# Tuning a nanobody against a Fido domain-containing protein

The target, a Fido domain-containing protein or possibly one domain of it: MQLDTLVPVDQRPDADQLSAILDLCAWAHAEWIRIHPFANGNGRTARLWANSLALRYGLPPFIRLRPRPDNGYGDAGAKAMQGDWRPTAVVFQRLLDAFIEEH

The starting nanobody: QVQLQESGGGSVQAGGSLRLSCVASGSVSSIRVTDWYRQAPGKQRELVAGITSEGYTDYGDFVKGRFTISRDNAKNTVYLQMDSLKPEDTAVYYCAALARLGLRDRSRYWGHGTQVTVSS

In silico complex, binder last:
């Protein structure tokens, strides 16, 4: 199911819709890391792209650009290099929770 | 509402093992991720391990294969098996649950912590 058809324009996302948005952000970030298109800055660029997707679907830009995010992010990146994006989704759920708690 | 109770902490000599348990009660079906964190004196709390409701696991960099997180859904319990313990592992270990997402609702719950002490 495409995310645009899942989240109506004038309704708050439910928990399943929020999970789908996080999975998309995580997949996009992990694919950027795996492809590794630049000599440097792939981590920050991947985080920017993931934040852009988050904003598109009504989430705040919850992924810190600097310093790089806390424990779990590095392990997730290593697994993303091997094609597994799901660890990044877990990291992003932790980051969103921390962002909401702060604001 | 989720309540978490840790157990299994204690004192052990370097090279030894401990198994921590985190029993969840309340709205347990809402839990998406259960994490173990630790905090040593003078240090910030750091992620040790996490496990999703689907069984996917992740670990902090310092773990280096020494710890294993697992779950028993029938008992609503998440375990942390800690092997090859070092004095640097001395800390209070906290269980945390991250519930289903809601932009307005509390999504993270903490246990009270259990002390792990590793002597030389």
């Amino acid at each position: 199911m495409q995310l645009d058809t899942l989240v109506p324009v004038d309704q708050r996302p439910d928990a399943d819709q929020l999970s789908a948005i996080l999975d998309l952000c995580a997949w996009a970030h992990a694919e950027w890391i795996r492809i590794h298109p630049f000599a440097n800055g792939n981590g920050r660029t991947a985080r920017l792209w993931a934040n852009s997707l988050a904003l598109r679907y009504g989430l705040p830009p919850f992924i810190r650009l600097r310093p790089r995010p806390d424990n779990g992010y590095g392990d997730a990146g290593a697994k993303a290099m091997q094609g597994d994006w799901r660890p990044t989704a877990v990291v992003f759920q932790r980051l969103l929770d921390a962002f909401i708690e702060e604001h | 509402q989720v309540q978490l109770q840790e157990s299994g902490g204690g004192s052990v000599q370097a090279g030894g093992s401990l198994r921590l348990s985190c029993v969840a009660s309340g709205s347990v079906s809402s839990i998406r991720v259960t994490d173990w964190y630790r905090q040593a004196p003078g240090k910030q709390r750091e992620l040790v391990a996490g496990i999703t409701s689907e069984g996917y696991t992740d670990y902090g960099d310092f773990v280096k294969g020494r710890f294993t997180i697992s779950r028993d859904n029938a008992k609503n319990t998440v375990y942390l098996q800690m092997d090859s313990l070092k004095p640097e592992d001395t800390a209070v270990y906290y269980c945390a649950a991250l519930a289903r997402l809601g932009l307005r609702d509390r999504s993270r719950y903490w246990g009270h912590g259990t002390q792990v002490t590793v002597s030389s």

The site was largely helical. The target's Val90, Gln93, Arg94 and Asp97 lay along one helix, and Leu18 and Leu22 offered nonpolar surface on another. The nanobody reached them mainly through its three variable loops, CDR1 to CDR3.

All structures and binding changes here were computed, not measured. Numbering is sequential along each chain, with no antibody scheme. Mutated residues are the binder's, and their contact partners are the target's. Each trial modified the working design, the best so far, and only improvements were kept.

## Trial 1: D35E + G50D

Asp35 in CDR1 formed a salt bridge with Arg94, which Gly50 in CDR2 only grazed. With D35E + G50D, the working design was predicted to remain the better binder. No reliable pose emerged, though extra bulk and negative charge may have crowded the target's Arg94.

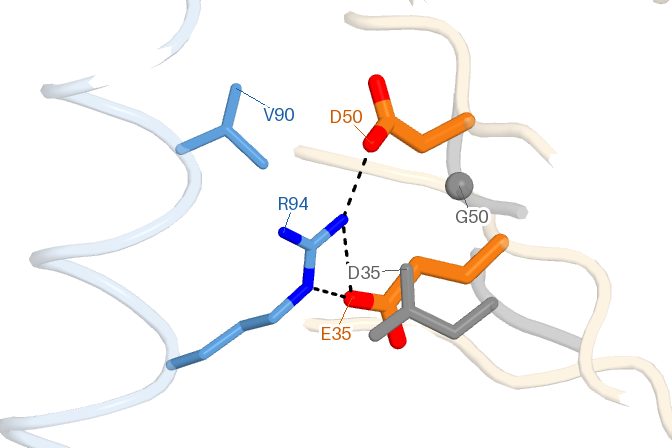
D35E + G50D near the target's Val90 and Arg94, with old side chains gray, new ones orange and target residues blue. These views use one predicted model apiece and draw its polar contacts as dashes; the text counts only contacts that most of the models share.

## Trial 2: V33I

Val33 in CDR1 rested against Val90. Under V33I, predicted affinity rose, and this became the working design. Isoleucine kept Val90 and also reached Gln93. Its extra carbon probably improved packing enough to offset contacts lost by the binder's Leu98 and Ala99.

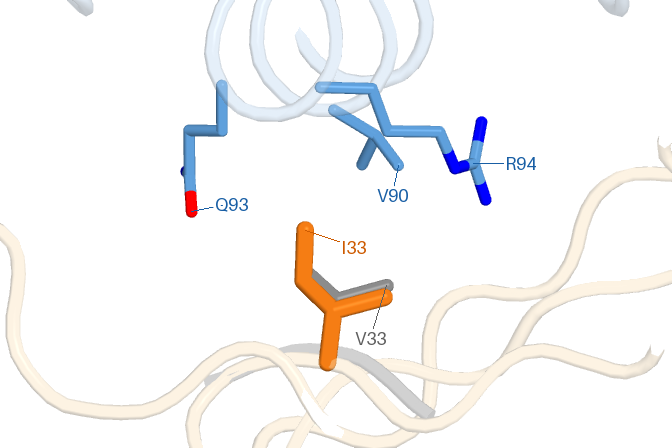
V33I with the target's Val90, Gln93 and Arg94.

## Trial 3: L103V

Leu103 in CDR3 packed against Pro13, Leu18 and Leu59. The L103V variant was a weaker binder in the prediction. Valine made no lasting contact, so in this pose it was probably too short to reach the nonpolar patch.

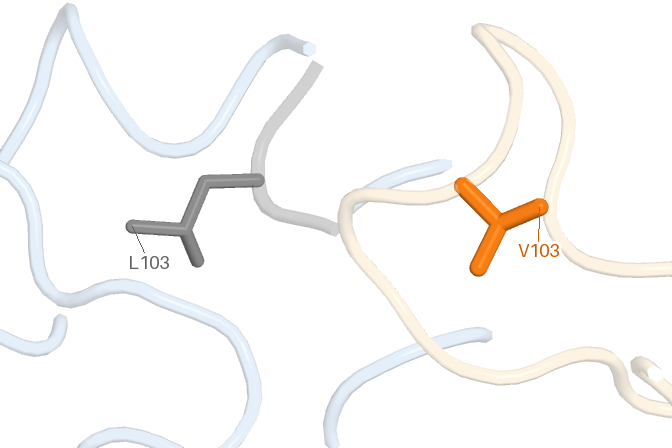
L103V, with the old binder overlaid on the new pose and no target residue near enough to draw.

## Trial 4: R108Y

Arg108 in CDR3 lay against Asp97 and formed a salt bridge with it. The R108Y variant was expected to associate less readily than the working design. Its pose was uncertain, but losing the positive partner for the target's Asp97 was a plausible cause.

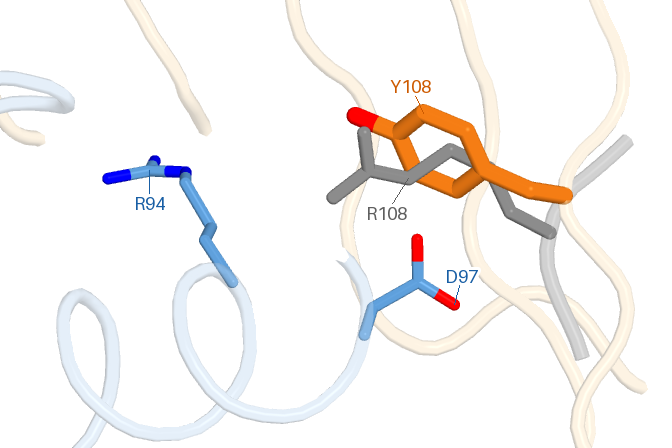
R108Y with the target's Arg94 and Asp97.

## Trial 5: L101N

Leu101 in CDR3 packed against Ser19 and Leu22. The L101N variant probably bound about equally well, by the prediction, and was not kept. Asparagine merely brushed Ala15 and Leu18, suggesting that the leucine's packing had contributed little.

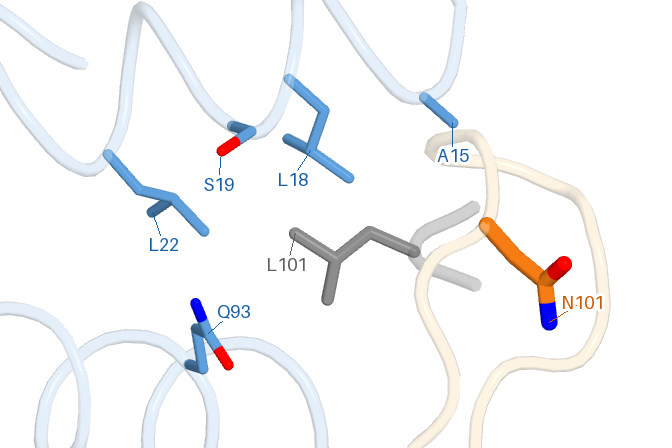
L101N with the target's Ala15, Leu18, Ser19, Leu22 and Gln93.

## Trial 6: I33R + D58Y

Ile33 touched Val90 and Gln93, while Asp58 in CDR2 paired with Arg94. According to the prediction, I33R + D58Y made the binder far worse at holding the target. No dependable pose was found. Either large side chain might have fitted poorly, and the new arginine may have repelled the target's Arg94.

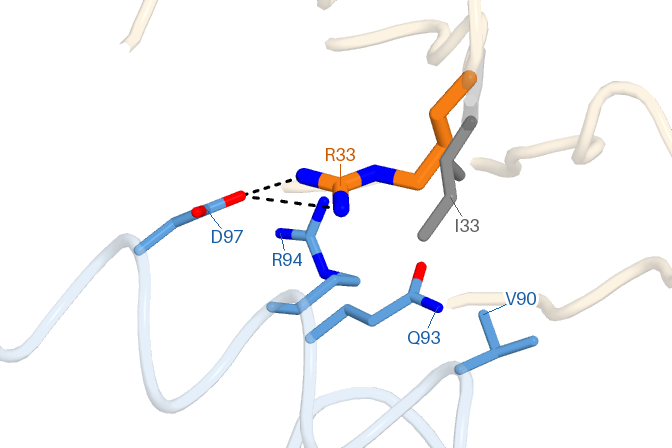
I33R with the target's Val90, Gln93, Arg94 and Asp97.

## Trial 7: D58N + L101N

Asp58 still formed its salt bridge with Arg94, and Leu101 still lay against Ser19 and Leu22. With D58N + L101N, the working design was predicted to be far outperformed, and both mutations were kept.

Asn58 hydrogen-bonded to Asp75, Arg94 and the Gly72 backbone, and packed against Gly72, Pro87 and Val90. Asn101 had no stable partner. Since L101N alone had been neutral, D58N probably drove the gain, perhaps by removing a negative charge near the target's Asp75.

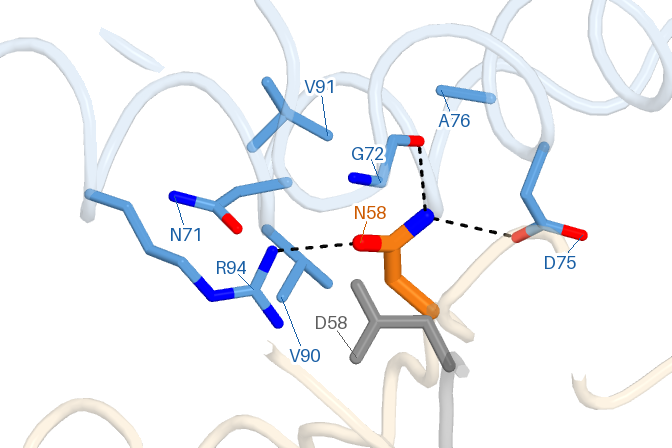
D58N among the target's Gly72, Asp75, Val90 and Arg94.

## Trial 8: Y59T + L103K

Tyr59 in CDR2 hydrogen-bonded to Asp75 through its backbone, and Leu103 packed against Pro13, Leu59, Leu96 and Ile100. Under Y59T + L103K, computed affinity fell sharply. The pose shifted, Thr59 and the binder's Asn58 both lost their bonds to Asp75, and Lys103 made only a backbone bond with Ala15. Lysine probably suited the nonpolar patch badly, though either mutation could have been responsible.

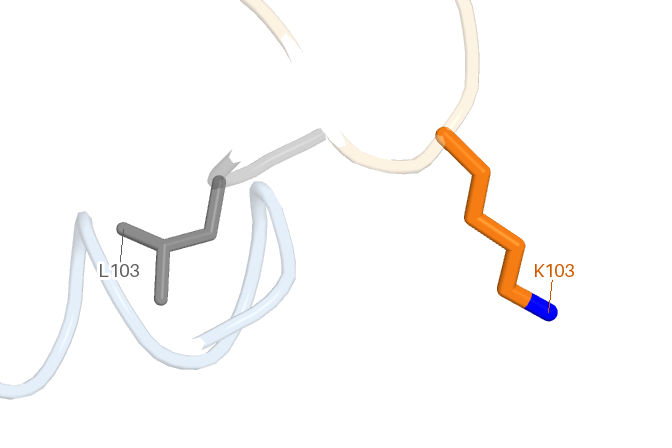
L103K, with the old binder superimposed on the new pose and no target residue within drawing range.

## Trial 9: R32T + N58Q

Arg32 in CDR1 skimmed Ala15, Ser19 and Gln93, while Asn58 linked Gly72, Asp75 and Arg94. The R32T + N58Q variant was modelled as a much weaker binder. Thr32 only grazed Gln93. Gln58 kept Val90 and Arg94 but traded Gly72 and Asp75 for a bond to the Pro87 backbone. Glutamine may have been too long, although its effect was not separated from that of R32T.

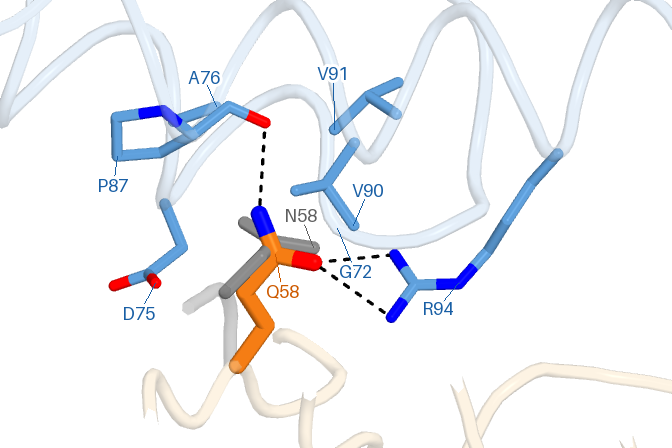
N58Q among the target's Gly72, Asp75, Pro87, Val90 and Arg94.

## Trial 10: I33V + L103V

Ile33 now made only glancing contact with Val90 and Arg94, and Leu103 occupied its nonpolar patch. The I33V + L103V variant was predicted to associate more readily and became the working design.

Val33 packed against Gln93, and Val103 against Pro13 and Ile100. The binder's Arg100 and Arg106 also gained contacts. Each mutation ran against an earlier result, suggesting that the preferred size at these positions depended on the rest of the interface.

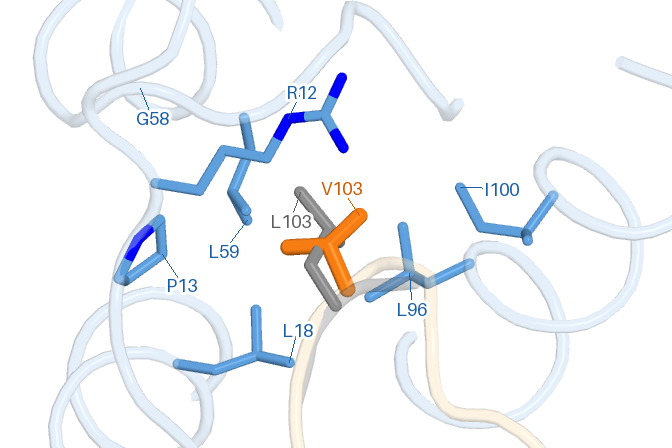
L103V with the target's Pro13, Leu18, Leu59, Leu96 and Ile100.

## Trial 11: V33A + Y59F

Val33 touched Gln93, and the Tyr59 backbone bonded to Asp75. The prediction was that V33A + Y59F bound far worse. Phe59 kept the backbone bond, but Ala33 lost contact, the pose moved, and the binder's Tyr56 left Trp85 and Ala89. Alanine may have been too small, though the missing tyrosine hydroxyl could also have mattered.

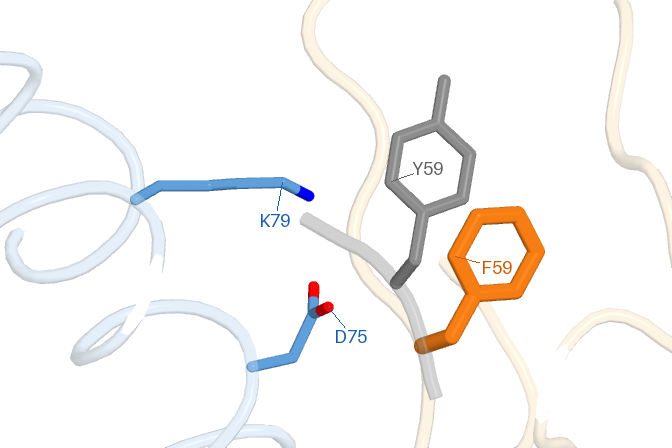
Y59F with the target's Asp75 and Lys79.

## Trial 12: R100Y + R104Y

In CDR3, Arg100 packed against Leu18 and hydrogen-bonded to Gln93, while Arg104 sat near the like-charged Arg12. According to the prediction, R100Y + R104Y made the binder better at holding the target, and both were carried forward.

Tyr100 packed against Ala15, Leu18 and Gln93 while keeping the hydrogen bond. Tyr104 lay against Arg12 and Ile100, and the binder's Arg32 gained a salt bridge with Asp16. Added aromatic packing and reduced repulsion were both plausible contributors.

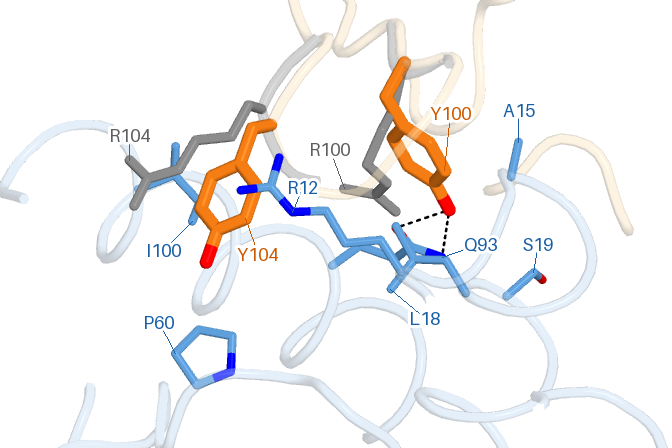
R100Y + R104Y with the target's Arg12, Ala15, Leu18, Gln93 and Ile100.

## Trial 13: E54S + Y104T

Glu54 in CDR2 hydrogen-bonded to Ser19 but sat near the like-charged Asp23, and Tyr104 touched Arg12 and Ile100. With E54S + Y104T, the working design was predicted to be roughly matched, so it stayed. Neither new residue held a contact. Either the old contacts were dispensable or relief from repulsion offset their loss.

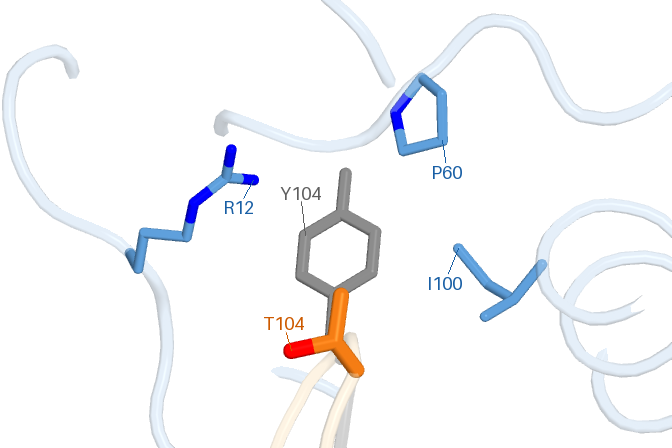
Y104T with the target's Arg12, Pro60 and Ile100.

## Trial 14: L98F + N101G

Leu98 in CDR3 packed against Gln93 and Asp97, and Asn101 made a backbone-to-backbone hydrogen bond with Ala15. Under L98F + N101G, predicted affinity dropped steeply. Phe98 retained only Asp97, and Gly101 lost the bond to Ala15. The ring may have fitted poorly, or glycine may have loosened the loop.

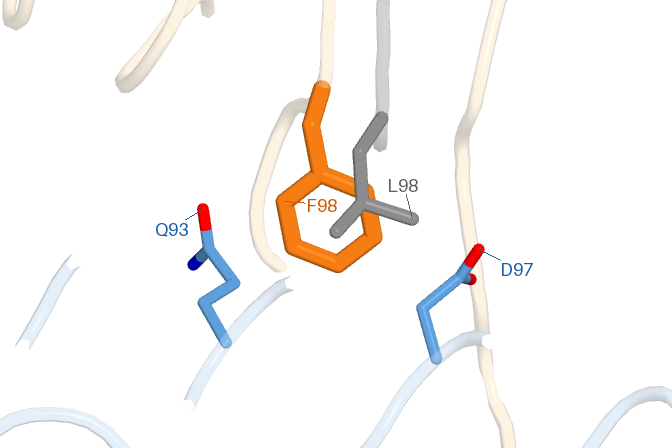
L98F with the target's Gln93 and Asp97.

## Trial 15: T57L + N58T

Thr57 in CDR2 lightly touched Pro87 and Val90, beside the hydrogen-bonding Asn58. The T57L + N58T variant was computed to be a weaker binder. Leu57 added no packing, Thr58 kept only Val90, and the binder's Tyr59 lost its bond to Asp75. Losing the link from position 58 to the target's Arg94 may have contributed.

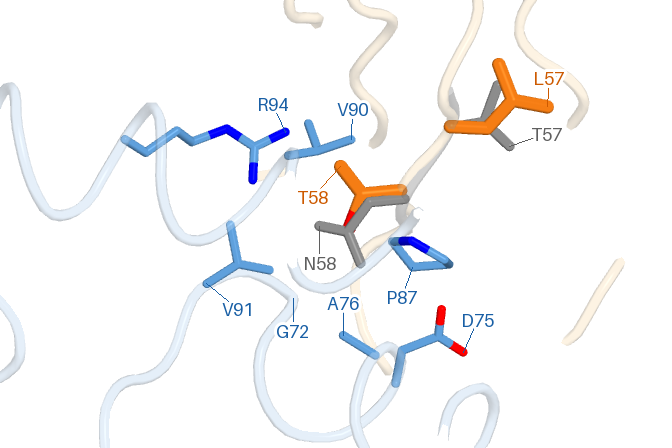
T57L + N58T with the target's Gly72, Asp75, Pro87, Val90 and Arg94.

## Trial 16: Y100F

Tyr100 packed against Ala15, Leu18 and Gln93 and hydrogen-bonded to Gln93. The Y100F variant was expected to associate about as readily as the working design and was not adopted. Phe100 lay against Leu18, Leu96 and Asp97, suggesting that the ring mattered more than the hydroxyl.

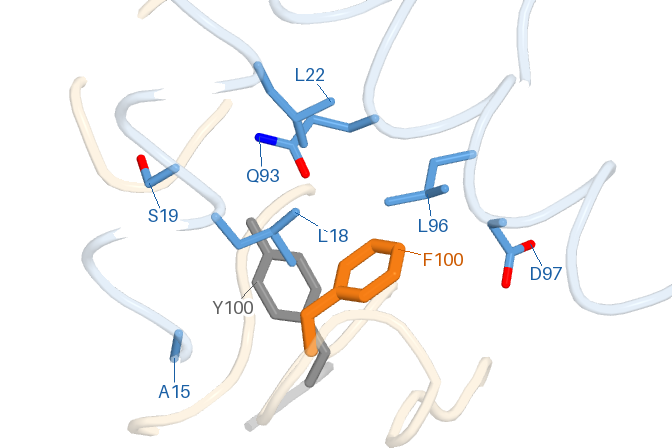
Y100F with the target's Ala15, Leu18, Gln93, Leu96 and Asp97.

## Trial 17: D35E + R108T

Asp35 and Arg108 formed salt bridges with Arg94 and Asp97, respectively. By the prediction, D35E + R108T bound far worse. Glu35 kept its bridge but lost its packing, Thr108 offered only hydrogen bonds to Arg94 and Asp97, and the binder's Asn58 left Gly72. Both reach and charge may have mattered.

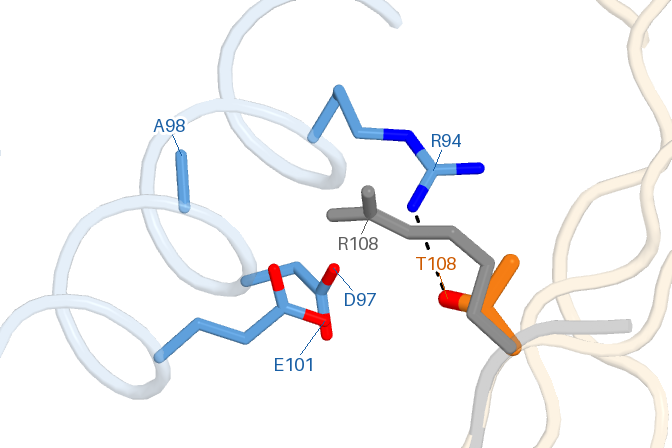
R108T with the target's Arg94, Asp97, Ala98 and Glu101.

## Trial 18: Y100R + N101L

Tyr100 lay against Ala15, Leu18 and Gln93, and the Asn101 backbone bonded to Ala15. Y100R + N101L, which restored the starting residues, was predicted to leave the binder much worse at holding the target. Arg100 only grazed Gln93, Leu101 only grazed Ala15, and the binder's Arg32 lost Asp16. Losing the ring was a likely factor, though it was not tested alone.

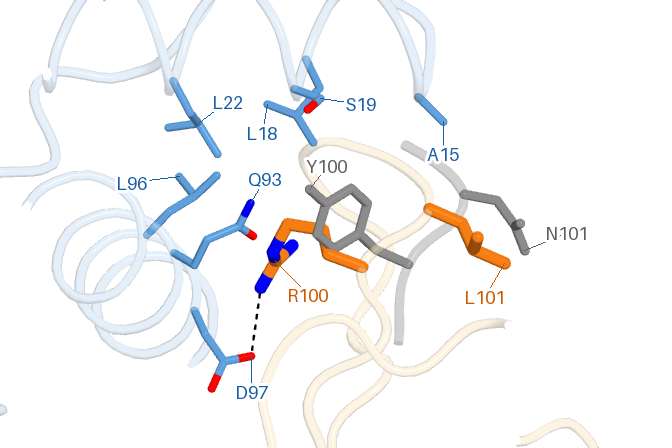
Y100R + N101L with the target's Ala15, Leu18, Leu22 and Gln93.

## Trial 19: N58S

Asn58 hydrogen-bonded to Gly72, Asp75 and Arg94 and packed against Pro87 and Val90. With N58S, the working design was predicted to be about matched, and it stayed. Ser58 kept only Val90 and the bond to Arg94, and the binder's Tyr59 lost Asp75. A small, uncharged partner for the target's Arg94 therefore seemed sufficient.

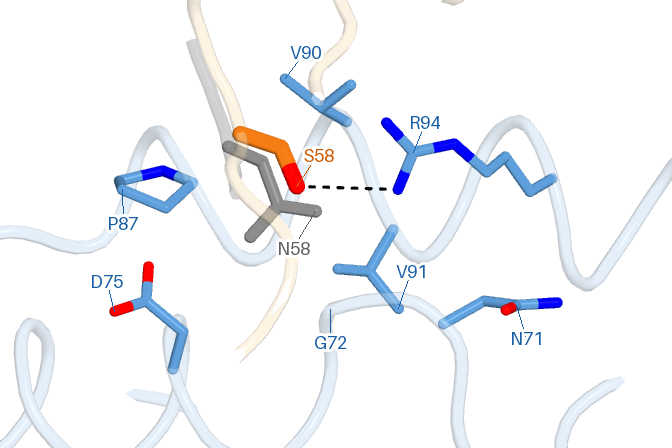
N58S among the target's Gly72, Asp75, Pro87, Val90 and Arg94.

## The final design

The best design came from trial 12 and differed from the start by D58N + R100Y + L101N + L103V + R104Y. It was predicted to bind far better than the starting nanobody, with a confidently modelled interface.

Its sequence: QVQLQESGGGSVQAGGSLRLSCVASGSVSSIRVTDWYRQAPGKQRELVAGITSEGYTNYGDFVKGRFTISRDNAKNTVYLQMDSLKPEDTAVYYCAALAYNGVYDRSRYWGHGTQVTVSS

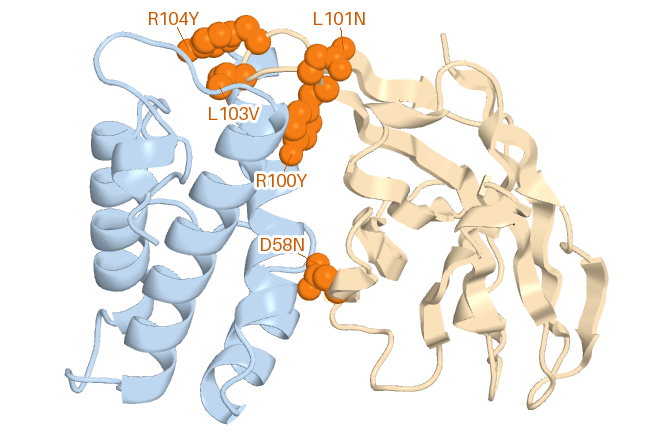
The final complex, with the target pale blue, the binder pale orange and side chains that differ from the start as orange spheres.

## What this target wants from a binder

The predictions favored a charged partner on each side of the target's Arg94 and Asp97 pair: the binder's Asp35 for Arg94 and Arg108 for Asp97. At binder position 58, they favored a small, neutral, polar residue, asparagine or serine, that touched the target's Val90 and hydrogen-bonded to Arg94.

For packing, they favored an aromatic ring at binder position 100, against the target's Leu18. Valine or isoleucine suited position 33, and valine or leucine suited 103, with the choice depending on context. Positions 54 and 104 appeared more tolerant.

The predictions argued against replacing the binder's Arg108. More tentatively, since these changes came in pairs, they disfavored glutamate at 35, aspartate at 50, arginine or alanine at 33, glutamine, threonine or tyrosine at 58, lysine at 103, phenylalanine at 98, glycine at 101, and replacing Tyr59.